The site on this HRDC domain-containing protein, from an unclassified Clostridium, poses a problem of mixed chemistry. Aromatic and aliphatic side chains lie among charges, amides and exposed backbone, so a binder has to cover nonpolar surface without stranding polar groups away from water. Here the binder is a helical minibinder of 67 residues.

Target sequence: MIKNNPKSKEELLNIKGIGKVKVDKYGDEILEAISRNDPKEKLHLALKEYRYNKSKAEEIQAYMVFTNDVLNQIVEKCPKNQDELIIIKGLGKVKIDKYGNDILEIVKRYNEI

Starting binder: SEEEEIEELQQEFADILFAFGYSDRKAHRIMRRVFGSRRLRELLKRYMEKYRGDSRRAVREFLRELQ

Predicted structure:
Amino acid sequence: MIKNNPKSKEELLNIKGIGKVKVDKYGDEILEAISRNDPKEKLHLALKEYRYNKSKAEEIQAYMVFTNDVLNQIVEKCPKNQDELIIIKGLGKVKIDKYGNDILEIVKRYNEI
Amino acid sequence: SEEEEIEELQQEFADILFAFGYSDRKAHRIMRRVFGSRRLRELLKRYMEKYRGDSRRAVREFLRELQ
Repeated sequence: MIKNNPKSKEELLNIKGIGKVKVDKYGDEILEAISRNDPKEKLHLALKEYRYNKSKAEEIQAYMVFTNDVLNQIVEKCPKNQDELIIIKGLGKVKIDKYGNDILEIVKRYNEI
Repeated sequence: SEEEEIEELQQEFADILFAFGYSDRKAHRIMRRVFGSRRLRELLKRYMEKYRGDSRRAVREFLRELQ
């Protein structure tokens, strides 16, 4: 499975069988379809939704749950356990104690290895 | 949409404050001051636009003006 799906029309041109004419005509639709099925994009959205829901439930701002930098690291590294969560810069022990199990469950849901 | 823009600005600003080494307490205090004032929020937006592509510089210069 290709981990780095094309995210731009330039990257689409690298795919065998796809030329400039097809990219100009269908590129946006192709990129949307790829993004819709991308497990990393699904994980990213799920973590954003989780953060939003937690921020509302706790009456705090979204960045106080975890920032976009932390969120992006979670998507990139796909931590499987508490030891792997500790590696994420900006996610300290307090936040791991509070949100860590929820984060791991969400990652597991979208981990297709 | 304005709410979405404000949230994205909060995320970007907070990320940079933490990258500068601000503690949670200091960063939250600055965030509360800036986003509790429409004037300061708009000033931050102007700095982010002025230094488009160099958000760390934008934030550094914005913070210097607040002093």

All structures and outcomes are computed, so they describe the predicted quality of an interface and have no support from experiment.

In the starting model, binder helix 1 places Q11 against target Y63 and N68, with a hydrogen bond to the N68 backbone. Binder A14 also touches Y63, binder D15 hydrogen bonds to target T67 and the backbone of target D69, and binder F18 rests on T67. From helix 2, H28 hydrogen bonds to Y63 and lies against both it and target M64, while binder M31 meets the same tyrosine. Each mutant is made from, and compared with, the best design so far, which I call the reference.

With A14V, in binder helix 1, the modelled interaction gets stronger. Valine keeps alanine's contact with target Y63, and its extra methyl groups plausibly fill the space beside the ring better. Elsewhere, binder E7 picks up target A62 and binder Q10 picks up Y63, while binder D15 loses its hydrogen bond to target T67. The gain may therefore owe something to the helix settling differently. This mutant becomes the reference.

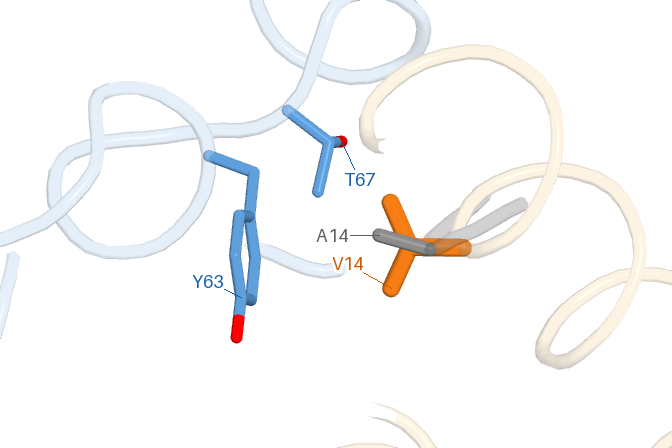
A14V beside target Y63 and T67, with the old side chain in gray, the new one in orange and target residues in blue. The close-ups each come from a single predicted structure, whose polar contacts are dashed; the description keeps to bonds found in a majority of the models.

H28M, in helix 2, outperforms the reference in silico. The histidine by now simply leans on target Y63, and methionine does likewise, while binder V14 gains a contact with target T67. A flexible, nonpolar thioether often sits well against an aromatic ring, which may be why it suits this spot better than a polar imidazole. H28M is carried forward along with A14V.

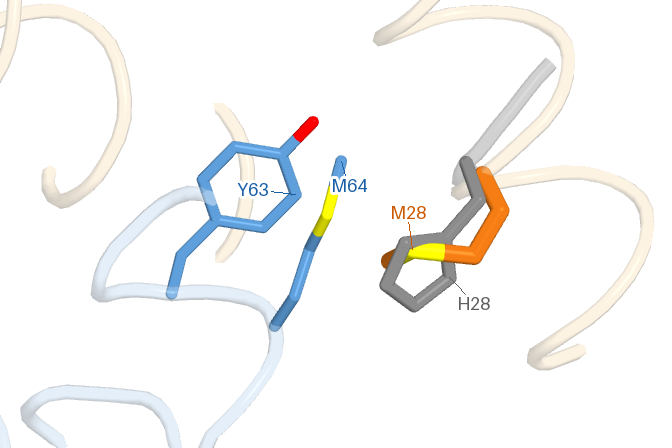
H28M with target Y63 and M64.

F18V, back in helix 1, makes predicted binding much weaker. The phenylalanine only grazes target T67 in the reference, yet the valine mutant cannot be placed on the target with confidence. So light a contact does not explain so large a loss. The ring may help support the binder's own fold, and F18 stays.

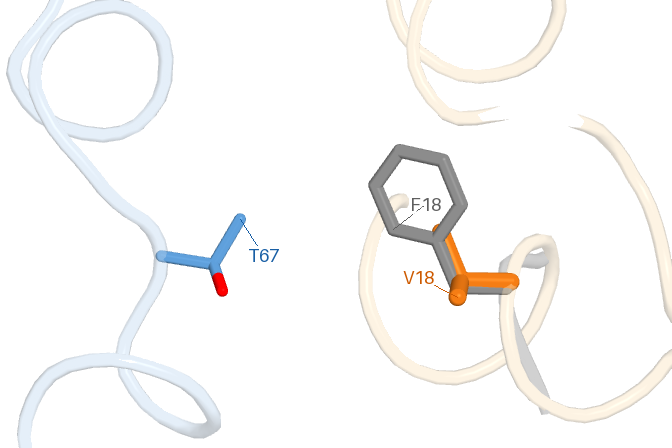
F18V laid onto the reference pose, near target T67.

Lysine at the same position, F18K, is strongly disfavored by the calculation. No reliable binding arrangement emerges to compare with the phenylalanine's faint touch on target T67. Since neither a small hydrophobic residue nor a long charged one substitutes, I suspect that the bulk or shape of the ring matters.

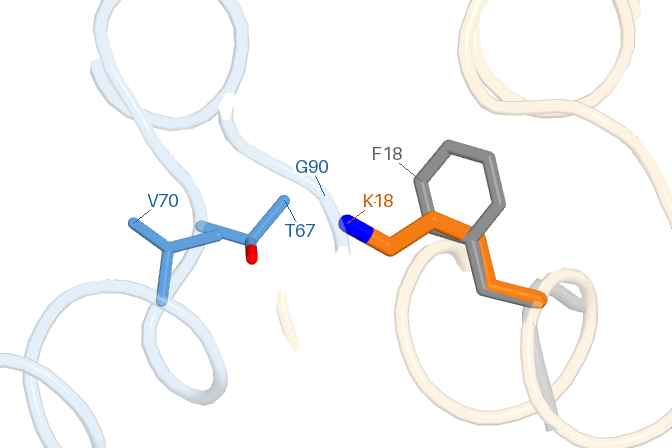
F18K superimposed on the reference pose, with target T67, V70 and G90.

The helix 1 mutant Q11I is far inferior by the score. Glutamine lies against target Y63 and N68 and hydrogen bonds to the N68 backbone, whereas isoleucine leaves the binder's placement uncertain. Its side chain cannot make that bond, and its branch close to the main chain may fit too awkwardly to offer anything in return. The reference keeps Q11.

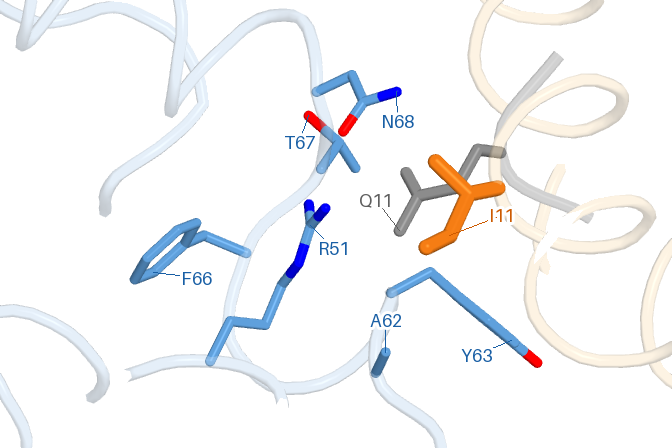
Q11I among target R51, A62, Y63, F66, T67 and N68.

E3Q, near the beginning of helix 1, underperforms in silico. The glutamate forms a salt bridge with target K56, while glutamine makes no lasting contact with the target. Because the mutation removes the charge and nearly preserves the shape, lost electrostatic attraction is a reasonable explanation in this background. It is not adopted.

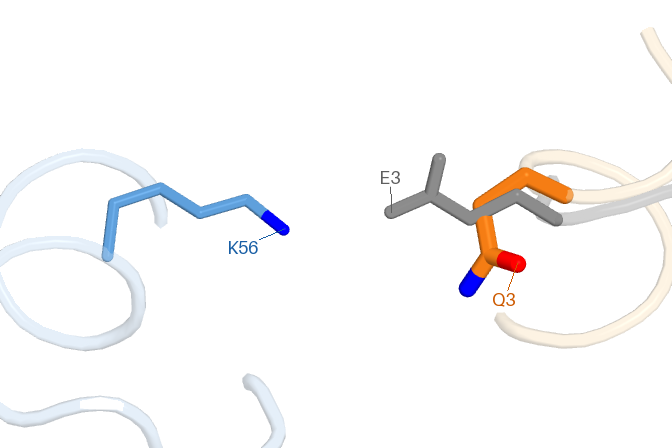
E3Q and target K56.

With M31I, in helix 2, the modelled interaction gets much weaker. Methionine rests against target Y63, and the mutant yields no trustworthy pose. Both residues are hydrophobic, so the likely difference is shape: the shorter, β-branched isoleucine may be unable to reach the ring or adapt to it. M31 is retained.

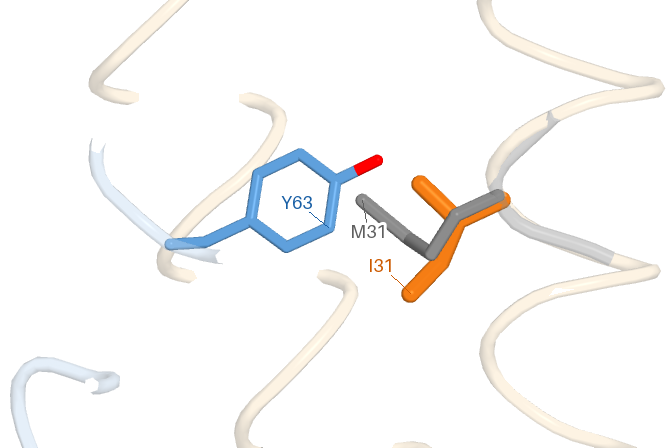
M31I overlaid on the reference pose, beside target Y63.

Q11D gives far weaker predicted binding. Glutamine's contacts with target Y63 and N68 give way to a complex too uncertain to interpret. Aspartate is shorter, lacks the amide's hydrogen bond donor and carries a charge that is costly to take out of water. Any of these could contribute, and the reference is unchanged.

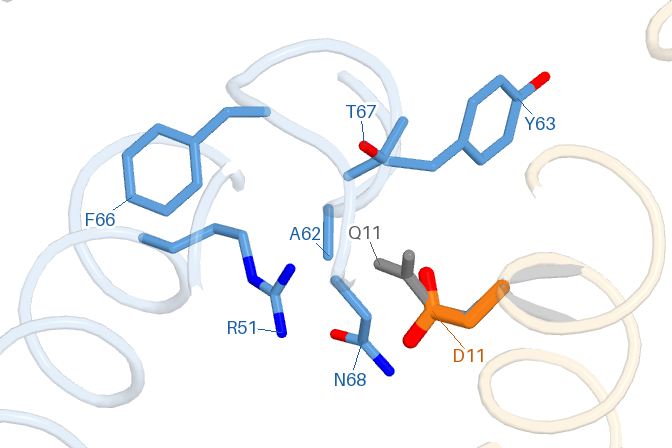
Q11D laid onto the reference pose, among target R51, A62, Y63, F66, T67 and N68.

D15E, which lengthens an acidic side chain in helix 1, is inferior by the score. Aspartate touches target D69 and hydrogen bonds to its backbone. Glutamate keeps these contacts and adds a bond to the backbone of target N68, while target T67 exchanges its contact with binder V14 for one with binder Q11. An added hydrogen bond evidently need not be a net gain. Perhaps the longer side chain nudges the helix or costs more to hold still. D15 stays.

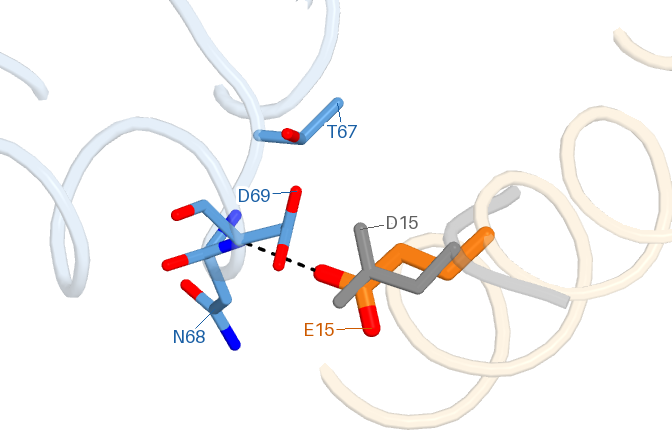
D15E with target T67, N68 and D69.

The calculation heavily disfavors Q10F, also in helix 1. Glutamine here hydrogen bonds to target Q61 while lying against target Y63, and with phenylalanine the binder finds no dependable position. An aromatic ring can pair well with a tyrosine, but this one gives up the polar link and may be too bulky for the space. The mutation is dropped.

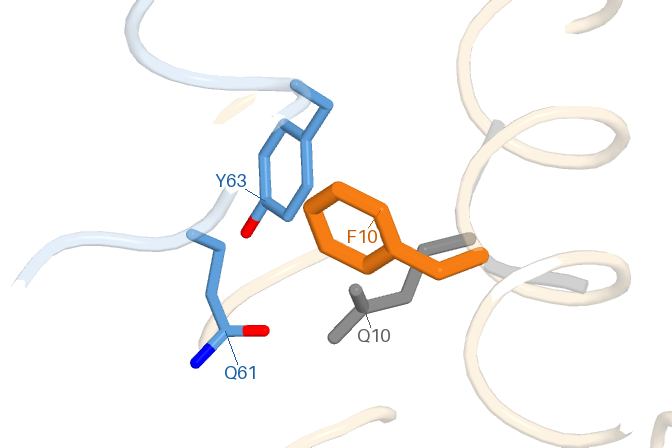
Q10F superimposed on the reference pose, with target Q61 and Y63.

E7R, a charge reversal one helical turn earlier, underperforms badly in silico. The glutamate sits against target A62, and the mutant's placement is unresolved. That contact alone says little about why. Since the site includes target R51 and K56, a larger, positive side chain might meet repulsion as well as crowding. E7 remains.

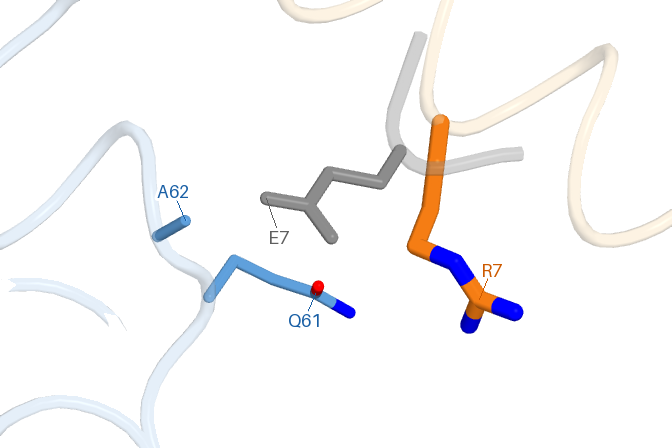
E7R near target Q61 and A62.

With Q11L, predicted binding is much stronger. Leucine gives up the hydrogen bond to the backbone of target N68, but it stays against target Y63 and N68 and also reaches target R51 and A62. Broader nonpolar packing seems to more than repay the lost bond. This also suggests that the trouble with Q11I is shape, since isoleucine has the same atoms as leucine and branches one carbon nearer the backbone. Q11L joins A14V and H28M in the reference.

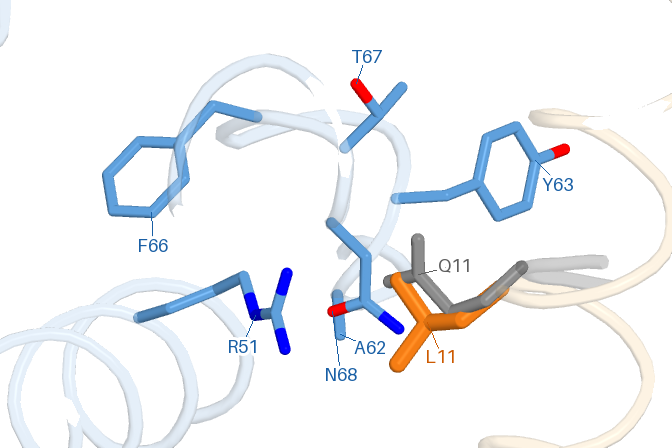
Q11L among target R51, A62, Y63, F66, T67 and N68.

E3F comes out about level by the score. The salt bridge to target K56 disappears, and phenylalanine forms no persistent contact in its place. E3Q loses the same bridge and does suffer, so the bridge cannot be the whole story. The L11 background may depend on it less, but the contacts do not settle this. The reference keeps E3.

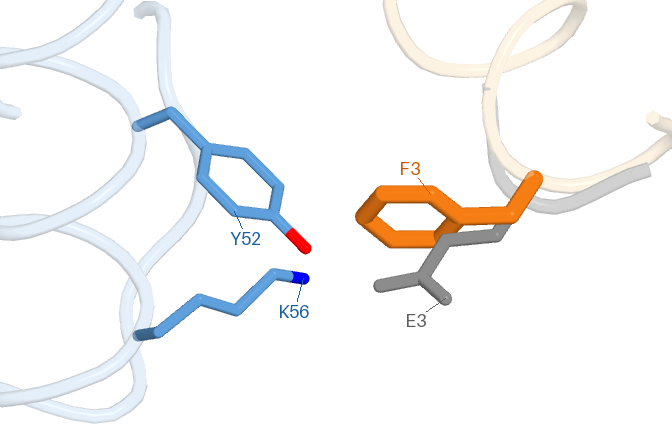
E3F with target Y52 and K56.

R39T, in helix 3, leaves the modelled interaction essentially unchanged. Neither arginine nor threonine engages the target in a sustained way, which fits a position away from the interface where size and charge have little effect. The mutation is not carried forward.

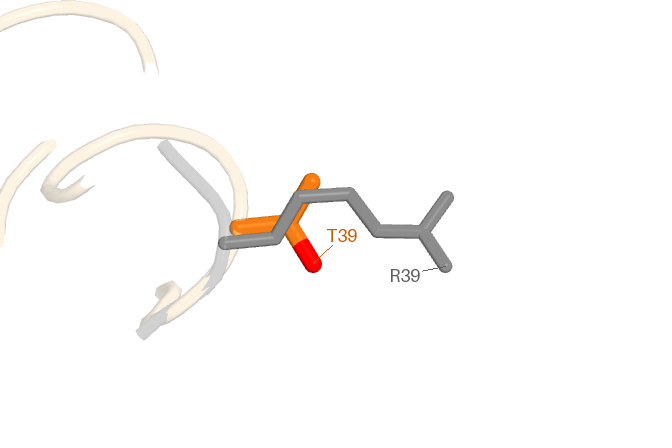
R39T, with no target residue near enough to be drawn.

L11E is far inferior to the reference by the score. Leucine nestles among target R51, A62, Y63 and N68, whereas the glutamate mutant has no credible docked position. One might expect an acid to pair with R51, but, as with aspartate earlier, the cost of partly burying a carboxylate probably outweighs any attraction. L11 stays.

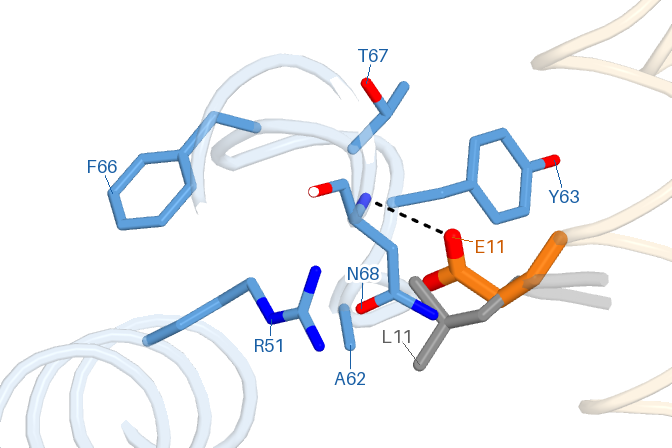
L11E with target R51, A62, Y63, F66, T67 and N68.

Under L11Y, predicted binding becomes much weaker. Tyrosine retains the contacts with target R51, A62, Y63 and N68 and even adds a hydrogen bond to R51. Elsewhere, binder F18 comes to rest on target T67, and binder Q10 loses its packing against target Q61. These changes hardly account for the size of the drop, though an oversized ring may strain the fit. Leucine is again retained.

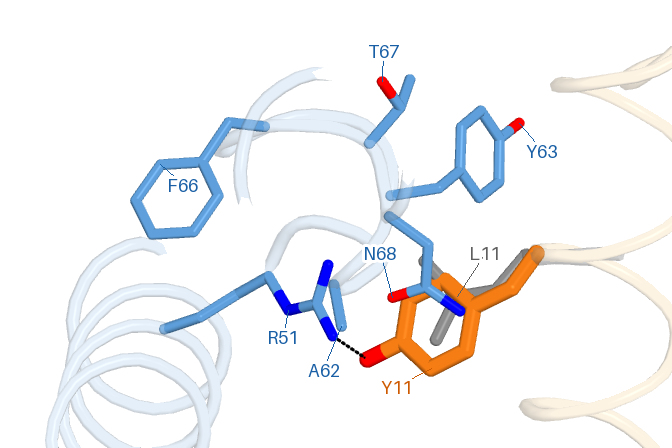
L11Y among target R51, A62, Y63, F66, T67 and N68.

Q10Y underperforms in silico by a wide margin. In the reference, glutamine hydrogen bonds to target Q61 and fits against both it and target Y63, while the mutant cannot be positioned reliably. Tyrosine can form hydrogen bonds, but its hydroxyl sits at the far end of a rigid ring. Together with Q10F, this suggests that the position accommodates aromatic bulk poorly, and Q10 is kept.

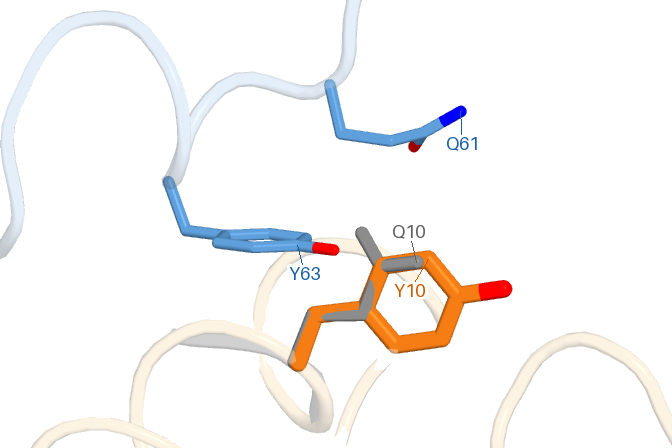
Q10Y overlaid on the reference pose, beside target Q61 and Y63.

The best design overall carries Q11L, A14V and H28M. Its predicted binding is much stronger than that of the starting binder, and its interface is modelled with confidence.

Final binder: SEEEEIEELQLEFVDILFAFGYSDRKAMRIMRRVFGSRRLRELLKRYMEKYRGDSRRAVREFLRELQ

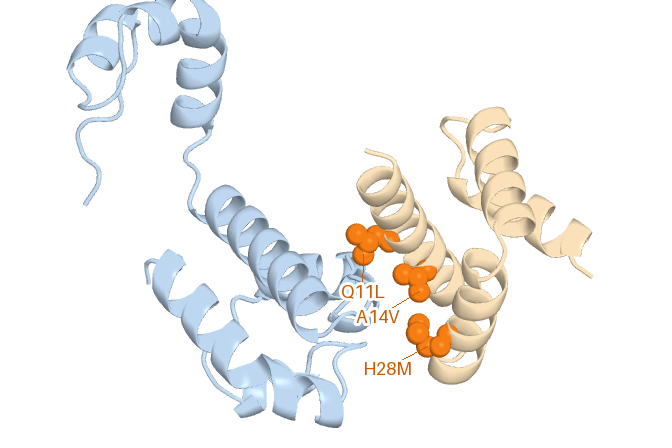
The whole final complex, with the target in pale blue, the binder in pale orange and the side chains that differ from the start as orange spheres.

What the predictions favor against this target is a well-fitted, mostly nonpolar surround for its Y63, built from binder positions 10, 11 and 14 in helix 1 and 28 and 31 in helix 2. Leucine at 11 brings the largest gain and extends the interface toward target R51 and A62. Valine is preferred to alanine at 14, and flexible methionine is preferred to histidine at 28 and to isoleucine at 31.

Around that core, the calculation favors polar side chains of suitable length: binder Q10 for target Q61, binder D15 for the backbone of target D69, and binder E7 beside target A62. Binder E3 pairs with target K56, though the evidence that this matters is mixed. Binder F18 is worth keeping despite its slight contact with the target.

The choices to avoid in the binder, by these predictions, are an acid, isoleucine or tyrosine at 11, an aromatic ring at 10, arginine at 7, and valine or lysine at 18. Be wary, too, of enlarging a side chain just to gain a hydrogen bond, because at both 11 and 15 the modelled interface appears to value fit more.